# Fitting a minibinder to holo-[acyl-carrier-protein] synthase

A cysteine lies among isoleucines and glycines on a strand of holo-[acyl-carrier-protein] synthase from Bacillaceae. The sheet containing that strand was the site for a 71-residue minibinder. All structures and binding effects described here were predicted from computer models, and none was measured.

Target sequence: MIFGCGIDIQEINTIKNIIEKYGERFLTKIYTPGEISYCKRKANYHSYAARWAVKEALFKALGTGIRKKSQFKEAEVVLDPQGKPEISVTGATEEFIQKENLSICVSISHSGNYVVGQVILFFK

Starting binder: MEATLTVKNPVTGKEIKLTVEYPEGDTLQAVIKLLNAQAEELEKIPDGKEAKAVAKEFNKGLKKLIKKLNS

Modelled complex:
């Protein structure tokens, strides 16, 4: 049974402009240290855009919205051994997912200037 | 079985209709297929602002469809 789903699309240049305008302090409010490390190694903005799109999709799937941008740090996009994206959650987001006994399915796709993030939340 | 999602592009006014087939009782598969189909449609839209507006419509429509499929 499916709890919810979310889809978000991000233009890479929009994410680039936000990061360039607000700098490292903004990055550390939105992205986990692991995500920052990964995205810096990739040396491009589409990895940042992908994580933003997936996080937006996650909170859309939860149906609660984002009360503060710091809630984005409660989700970390990580890669499994085969390079597929997954989400690890902490804080209030983790508590809700555990309380509702949910599993998370994540997809990232790229096309030119865009990244599409998709999340499905389903009951265990 | 078939699941159909229909939305209107709020910028162009054009209708987008997505139909997927899935095994009876496998609503997760239906939603996965519809999300993939939505991504393909969004990739056809070169304007990011238009694509985001359409993605919002897809998200609203898919939430309604999930409630129907779960009932």
């Amino acid at each position: 049974m499916i709890f919810g789903c979310g889809i978000d699309i991000q233009e890479i240049n929009t994410i680039k402009n936000i990061i360039e305008k607000y700098g490292e302090r903004f990055l550390t409010k939105i992205y986990t240290p692991g995500e920052i490390s990964y995205c810096k190694r990739k040396a491009n903005y589409h990895s940042y855009a992908a994580r933003w799109a997936v996080k937006e999709a996650l909170f859309k799937a939860l149906g609660t919205g984002i009360r503060k941008k710091s809630q984005f740090k409660e989700a970390e996009v990580v890669l499994d051994p085969q390079g597929k994206p997954e989400i690890s959650v902490t804080g209030a987001t983790e508590e809700f997912i555990q309380k509702e006994n949910l599993s998370i399915c994540v997809s990232i796709s790229h096309s030119g200037n865009y990244v599409v993030g998709q999340v499905i939340l389903f009951f265990k | 079985m078939e699941a159909t999602l229909t939305v209107k592009n709020p910028v162009t006014g054009k209708e987008i209709k997505l139909t997927v087939e899935y095994p009876e009782g496998d609503t997760l598969q239906a939603v996965i297929k519809l999300l993939n189909a939505q991504a393909e449609e969004l990739e056809k839209i070169p304007d990011g602002k238009e694509a985001k507006a359409v993605a919002k419509e897809f998200n609203k429509g898919l939430k309604k469809l999930i409630k129907k499929l779960n009932s």

The binder's first helix laid L28, V31, I32 and L35 over a greasy patch around target I2, I120 and F122. Its second helix ran past target I9, C5 and M1, with a short loop joining the two. Each round made one change to the incumbent, the best design up to that point.

## Round 1: A to I at position 51

The A to I variant showed poorer predicted binding. Binder A51, in the second helix, had only grazed target I9, and with isoleucine the complex could not be modelled reliably. A bulky, branched side chain may not have fitted there.

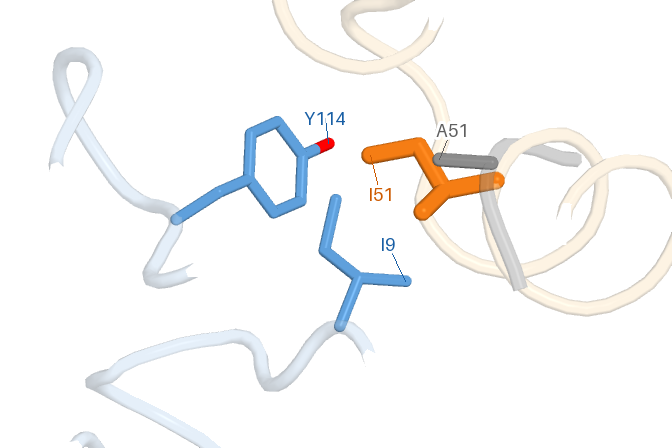
A to I at position 51, overlaid on the earlier pose near target I9 and Y114, with the old side chain gray, the new one orange and target residues blue. The close-ups each come from a single predicted structure, whose polar contacts are dashed; only those that persist from model to model count as bonds in the text.

## Round 2: D to M at position 47

Swapping D for M gave a weaker binder in the model. The loop aspartate had brushed target Y114, whereas methionine rested against both Y114 and E11, and binder N59 gained a hydrogen bond to the target I7 backbone. These added contacts did not explain the decline.

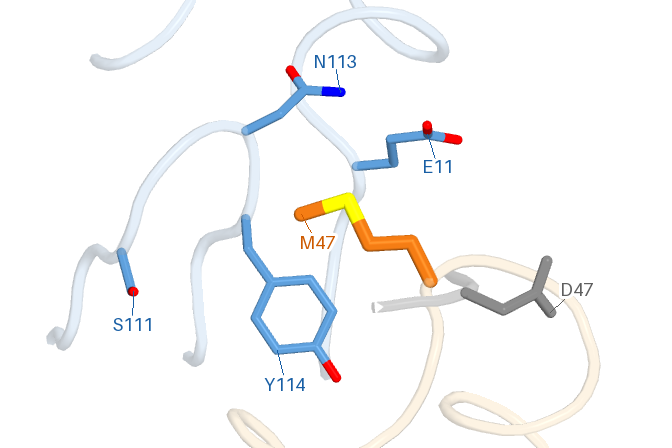
D to M at position 47, with target E11, S111, N113 and Y114.

## Round 3: K to E at position 63

With E in place of K, the binder's hold was predicted to loosen. The lysine, in the second helix, had donated a hydrogen bond to the backbone of target K60. Glutamate cannot ordinarily do so, which may be why the variant had no dependable placement.

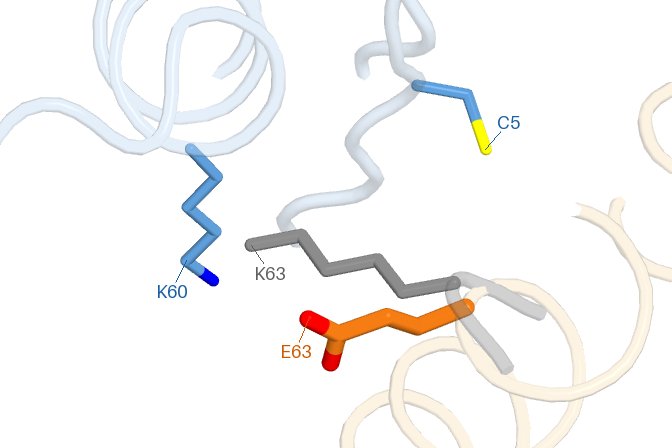
K to E at position 63, with target C5 and K60.

## Round 4: A to M at position 55

Changing A to M lowered the computed affinity. Binder A55 had made slight contact with target I7 and I9, and the variant's binding mode was uncertain. Methionine suits isoleucine neighbors chemically, so lack of room was a plausible cause.

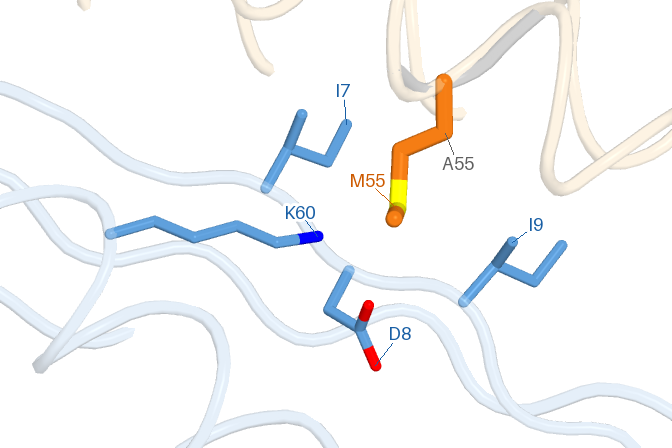
A to M at position 55, overlaid on the earlier pose near target I7, D8, I9 and K60.

## Round 5: K to H at position 52

The K to H change hurt predicted binding. The lysine had leaned from the second helix onto target I9, while the histidine variant gave no trustworthy complex. A short, stiff ring perhaps could not follow the surface as a flexible chain did.

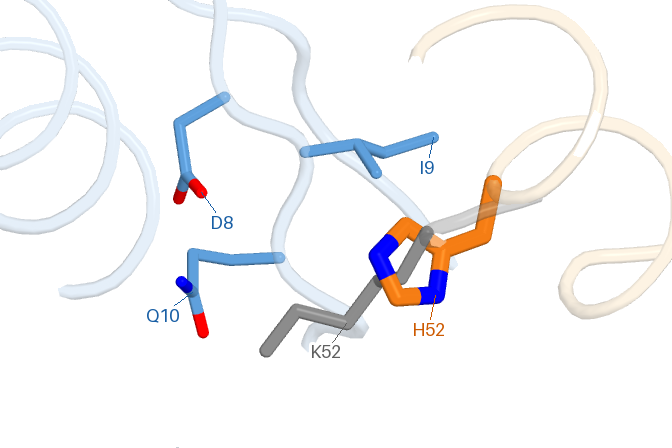
K to H at position 52, with target D8, I9 and Q10.

## Round 6: L to M at position 28

The L to M variant bound less well in the model. Binder L28 had nestled among target I2, I120 and F122, but methionine reached only F122. Both side chains are hydrophobic, which suggested that leucine's branched shape mattered.

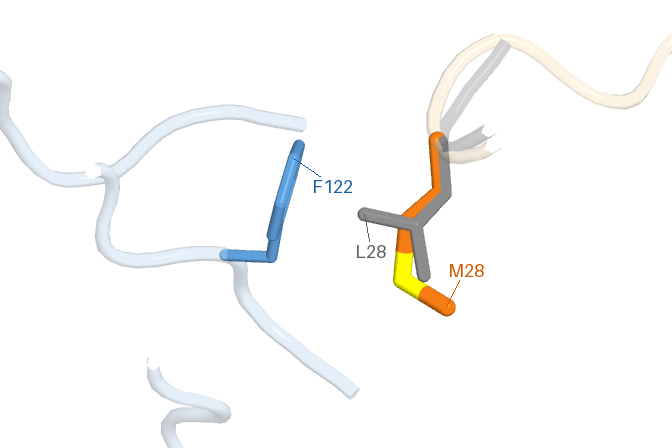
L to M at position 28, with the old binder overlaid on the new pose beside target F122.

## Round 7: E to R at position 43

Replacing E with R produced a stronger predicted binder, which became the incumbent. Glutamate, late in the first helix, had lain against target S111. Arginine kept that contact and added a hydrogen bond to S111 through its own backbone, while binder L42 gained contact with target I9. The benefit may therefore have come from better seating of the helix end.

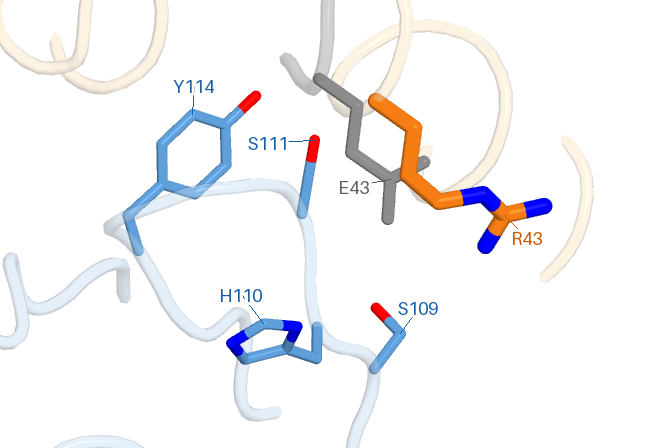
E to R at position 43, with target S109, H110, S111 and Y114.

## Round 8: A to V at position 51

With V replacing A, the modelled hold loosened greatly. In the new incumbent, binder A51 sat against target Y114, and the valine variant could not be placed with confidence. Like isoleucine, valine branches close to the backbone, so it probably crowded the site or strained the helix.

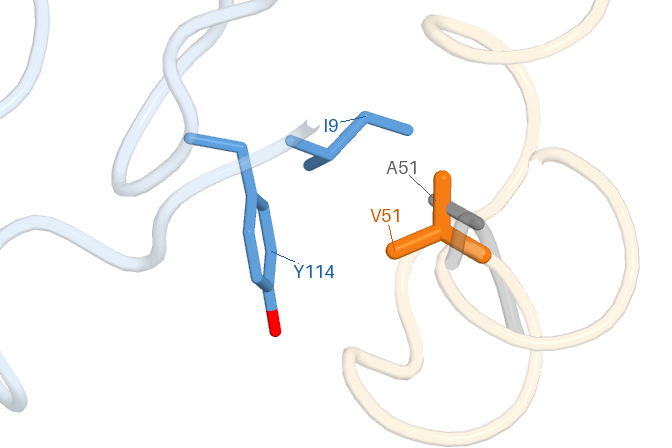
A to V at position 51, with target I9 and Y114.

## Round 9: P to A at position 46

Changing P to A sharply lowered the predicted affinity. The loop proline had only skimmed target Y114, and alanine made no lasting contact. So large a cost for so light a touch suggested that proline's rigid ring shaped the loop.

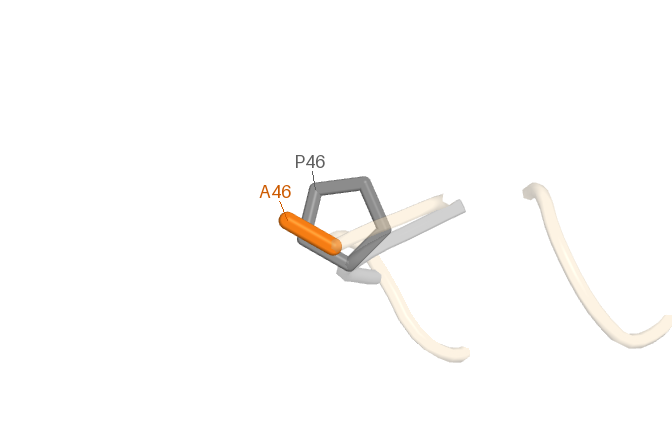
P to A at position 46, with no target residue near enough to draw.

## Round 10: L to N at position 28

The L to N change badly hurt computed binding. Asparagine still met target I2 and F122 but not I120. Binder V31 also lost I120, although binder I32 picked up F122. A polar amide was probably a poor match for this oily patch.

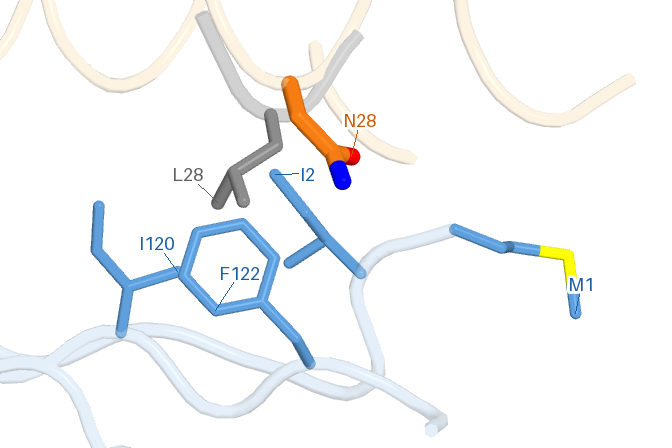
L to N at position 28, with target M1, I2, I120 and F122.

## Round 11: G to A at position 48

The G to A variant showed far better predicted binding and became the incumbent. Glycine, at the start of the second helix, had scarcely reached target E11 and Y114. Alanine settled against both, though binder R43 no longer pressed on target S111. The methyl group likely filled a small gap and may also have steadied the helix.

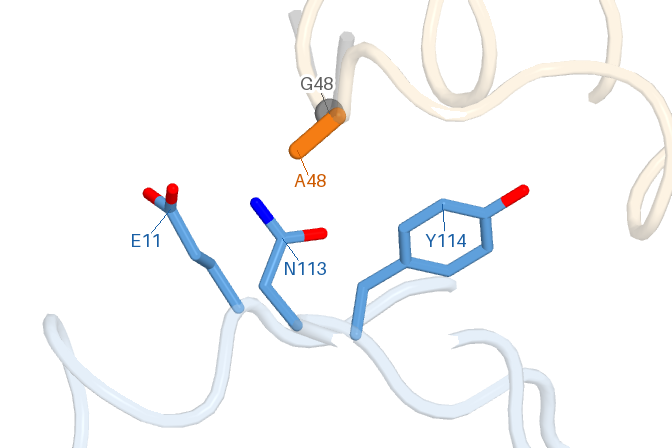
G to A at position 48, with target E11, N113 and Y114.

## Round 12: P to A at position 46

Swapping P for A in this incumbent left a much weaker predicted binder. Proline had brushed target N113 and Y114, and alanine brushed only Y114. Binder R43 and N59 gained contacts, but binder V31 lost target I2 and binder Q38 lost its hydrogen bond to target Q118. Such distant shifts again suggested a structural role for proline.

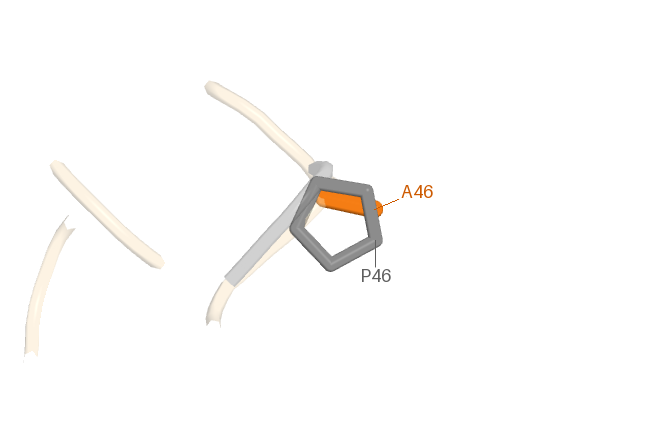
P to A at position 46, with the target too distant for any residue to appear.

## Round 13: A to R at position 48

With R in place of A, the hold was expected to loosen greatly. Arginine formed a salt bridge with target E11 but gave up alanine's contact with Y114. Among other rearrangements, binder P46 gained a backbone hydrogen bond to Y114, while binder L42 lost its own, along with its contact with target V116. The position apparently suited a methyl group better than a long charged chain.

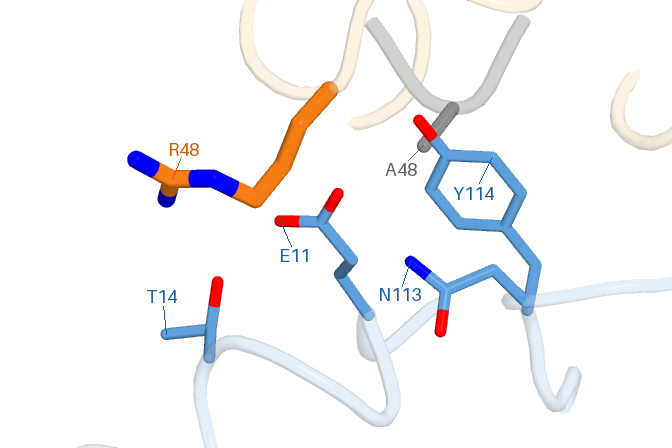
A to R at position 48, with target E11, T14, N113 and Y114.

## Round 14: L to N at position 28

Changing L to N in this incumbent lowered the modelled affinity. Asparagine hydrogen-bonded to the target M1 backbone and kept F122, which binder I32 also reached, but it lost I2 and I120. The polar bond seemingly did not repay the missing hydrophobic contact.

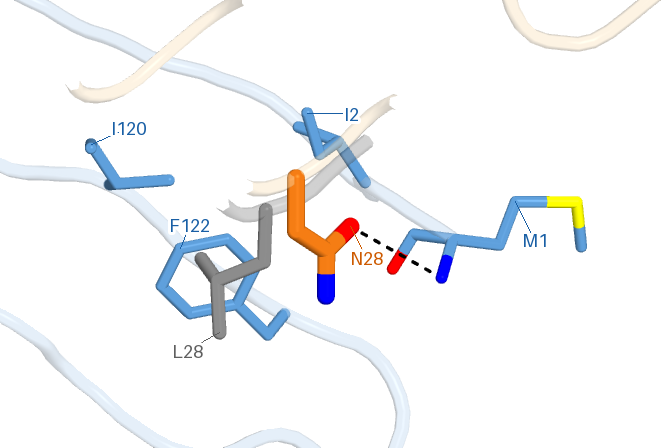
L to N at position 28, with target M1, I2, I120 and F122.

## Round 15: L to M at position 28

The L to M change hurt predicted binding here too. Methionine touched target I2 and F122, and binder R43 regained target S111. Like every replacement tried for L28, however, methionine missed target I120, which may explain their shared weakness.

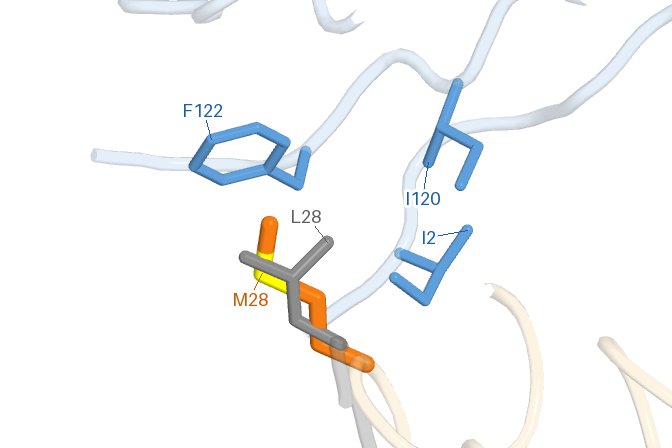
L to M at position 28, with target I2, I120 and F122.

## Round 16: L to Q at position 62

The L to Q variant showed better computed binding and became the incumbent. Glutamine lay against target C5 from the second helix, as leucine had. Binder V31 and L35 now reached C5 too, and binder N36 hydrogen-bonded to target Q118. Hydrogen bonds from binder L35 and Q38 to Q118, and from binder L42 to target Y114, disappeared. The gain may have reflected a resettling of the first helix around the cysteine.

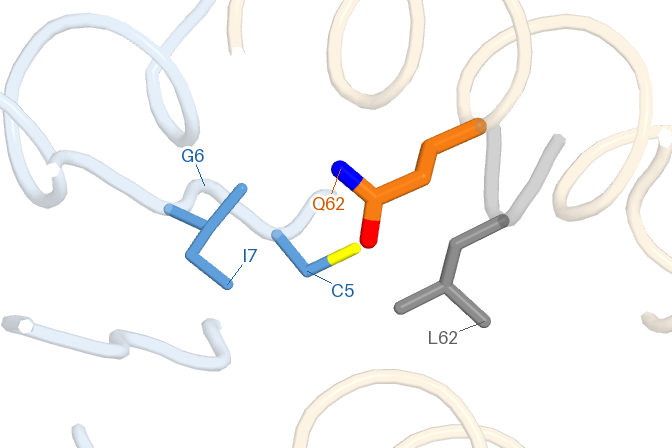
L to Q at position 62, with target C5, G6 and I7.

## Round 17: A to V at position 39

Swapping A for V left predicted binding about level with the incumbent, which stayed. This first-helix position traded contact with target V116 for S109. Binder L35 and L42 regained their backbone hydrogen bonds and L42 reached V116, but their respective contacts with target C5 and I7 were lost, as was the bond from binder N36. Gains and losses appeared to cancel.

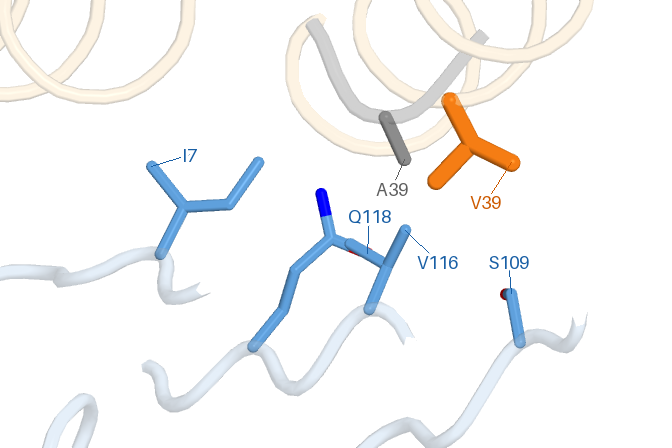
A to V at position 39, with target I7, S109, V116 and Q118.

## Round 18: I to L at position 45

With L replacing I, the modelled hold stayed roughly the same, and the change was not kept. Binder I45 and P46 had formed backbone hydrogen bonds to target Y114. Both vanished, and leucine merely grazed the tyrosine, suggesting that these loop bonds contributed little.

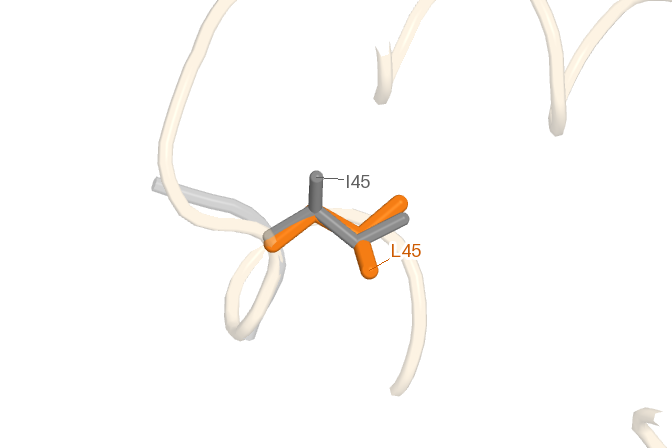
I to L at position 45, where no target residue lies close enough to show.

## Round 19: I to E at position 32

Changing I to E left predicted affinity essentially unchanged, and the incumbent stood. Glutamate touched target I120 from the first helix, as isoleucine had. Its carbon stem may have supplied the contact while its charge faced solvent.

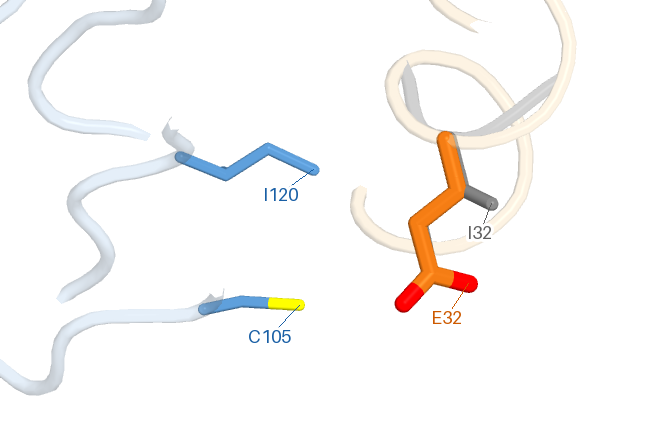
I to E at position 32, with target C105 and I120.

## What the target wanted

The best design carried three changes: E to R at position 43, G to A at position 48 and L to Q at position 62. It was predicted to bind far better than the starting design, with a confidently modelled interface.

Final binder: MEATLTVKNPVTGKEIKLTVEYPEGDTLQAVIKLLNAQAEELRKIPDAKEAKAVAKEFNKGQKKLIKKLNS

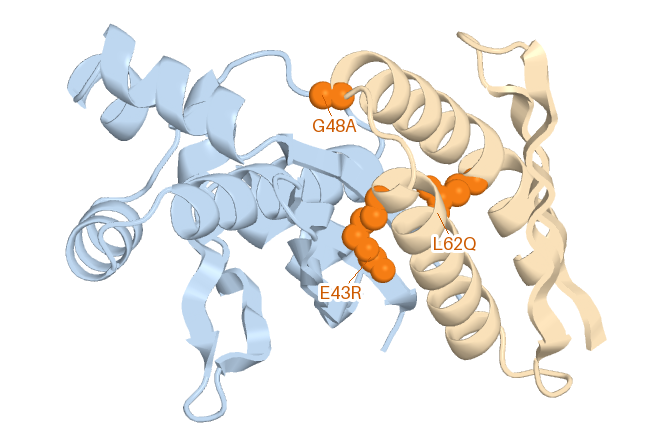
The final complex, with the target pale blue, the binder pale orange and the changed side chains as orange spheres.

The predictions favored hydrophobic cover for target I2, C5, I120 and F122, supplied by binder L28, V31, L35 and I66, with L42 over target I7 and I9. Leucine was preferred at position 28, whereas position 32 tolerated a charge and position 62 did better with glutamine beside the cysteine.

Near target I7, I9, E11 and Y114, the models favored small side chains, with alanine at binder positions 48, 51 and 55. They also preferred proline and aspartate at loop positions 46 and 47, and lysine at 52 and 63, although K63 was not among the final contacts. Polar links completed the final interface, including binder R43 to target S109, binder N36 to target Q118, and binder K52, N59 and N70 to the target backbone.

The predictions argued against enlarging those three alanines, removing the proline, or trading a close hydrophobic fit for a new hydrogen bond or salt bridge.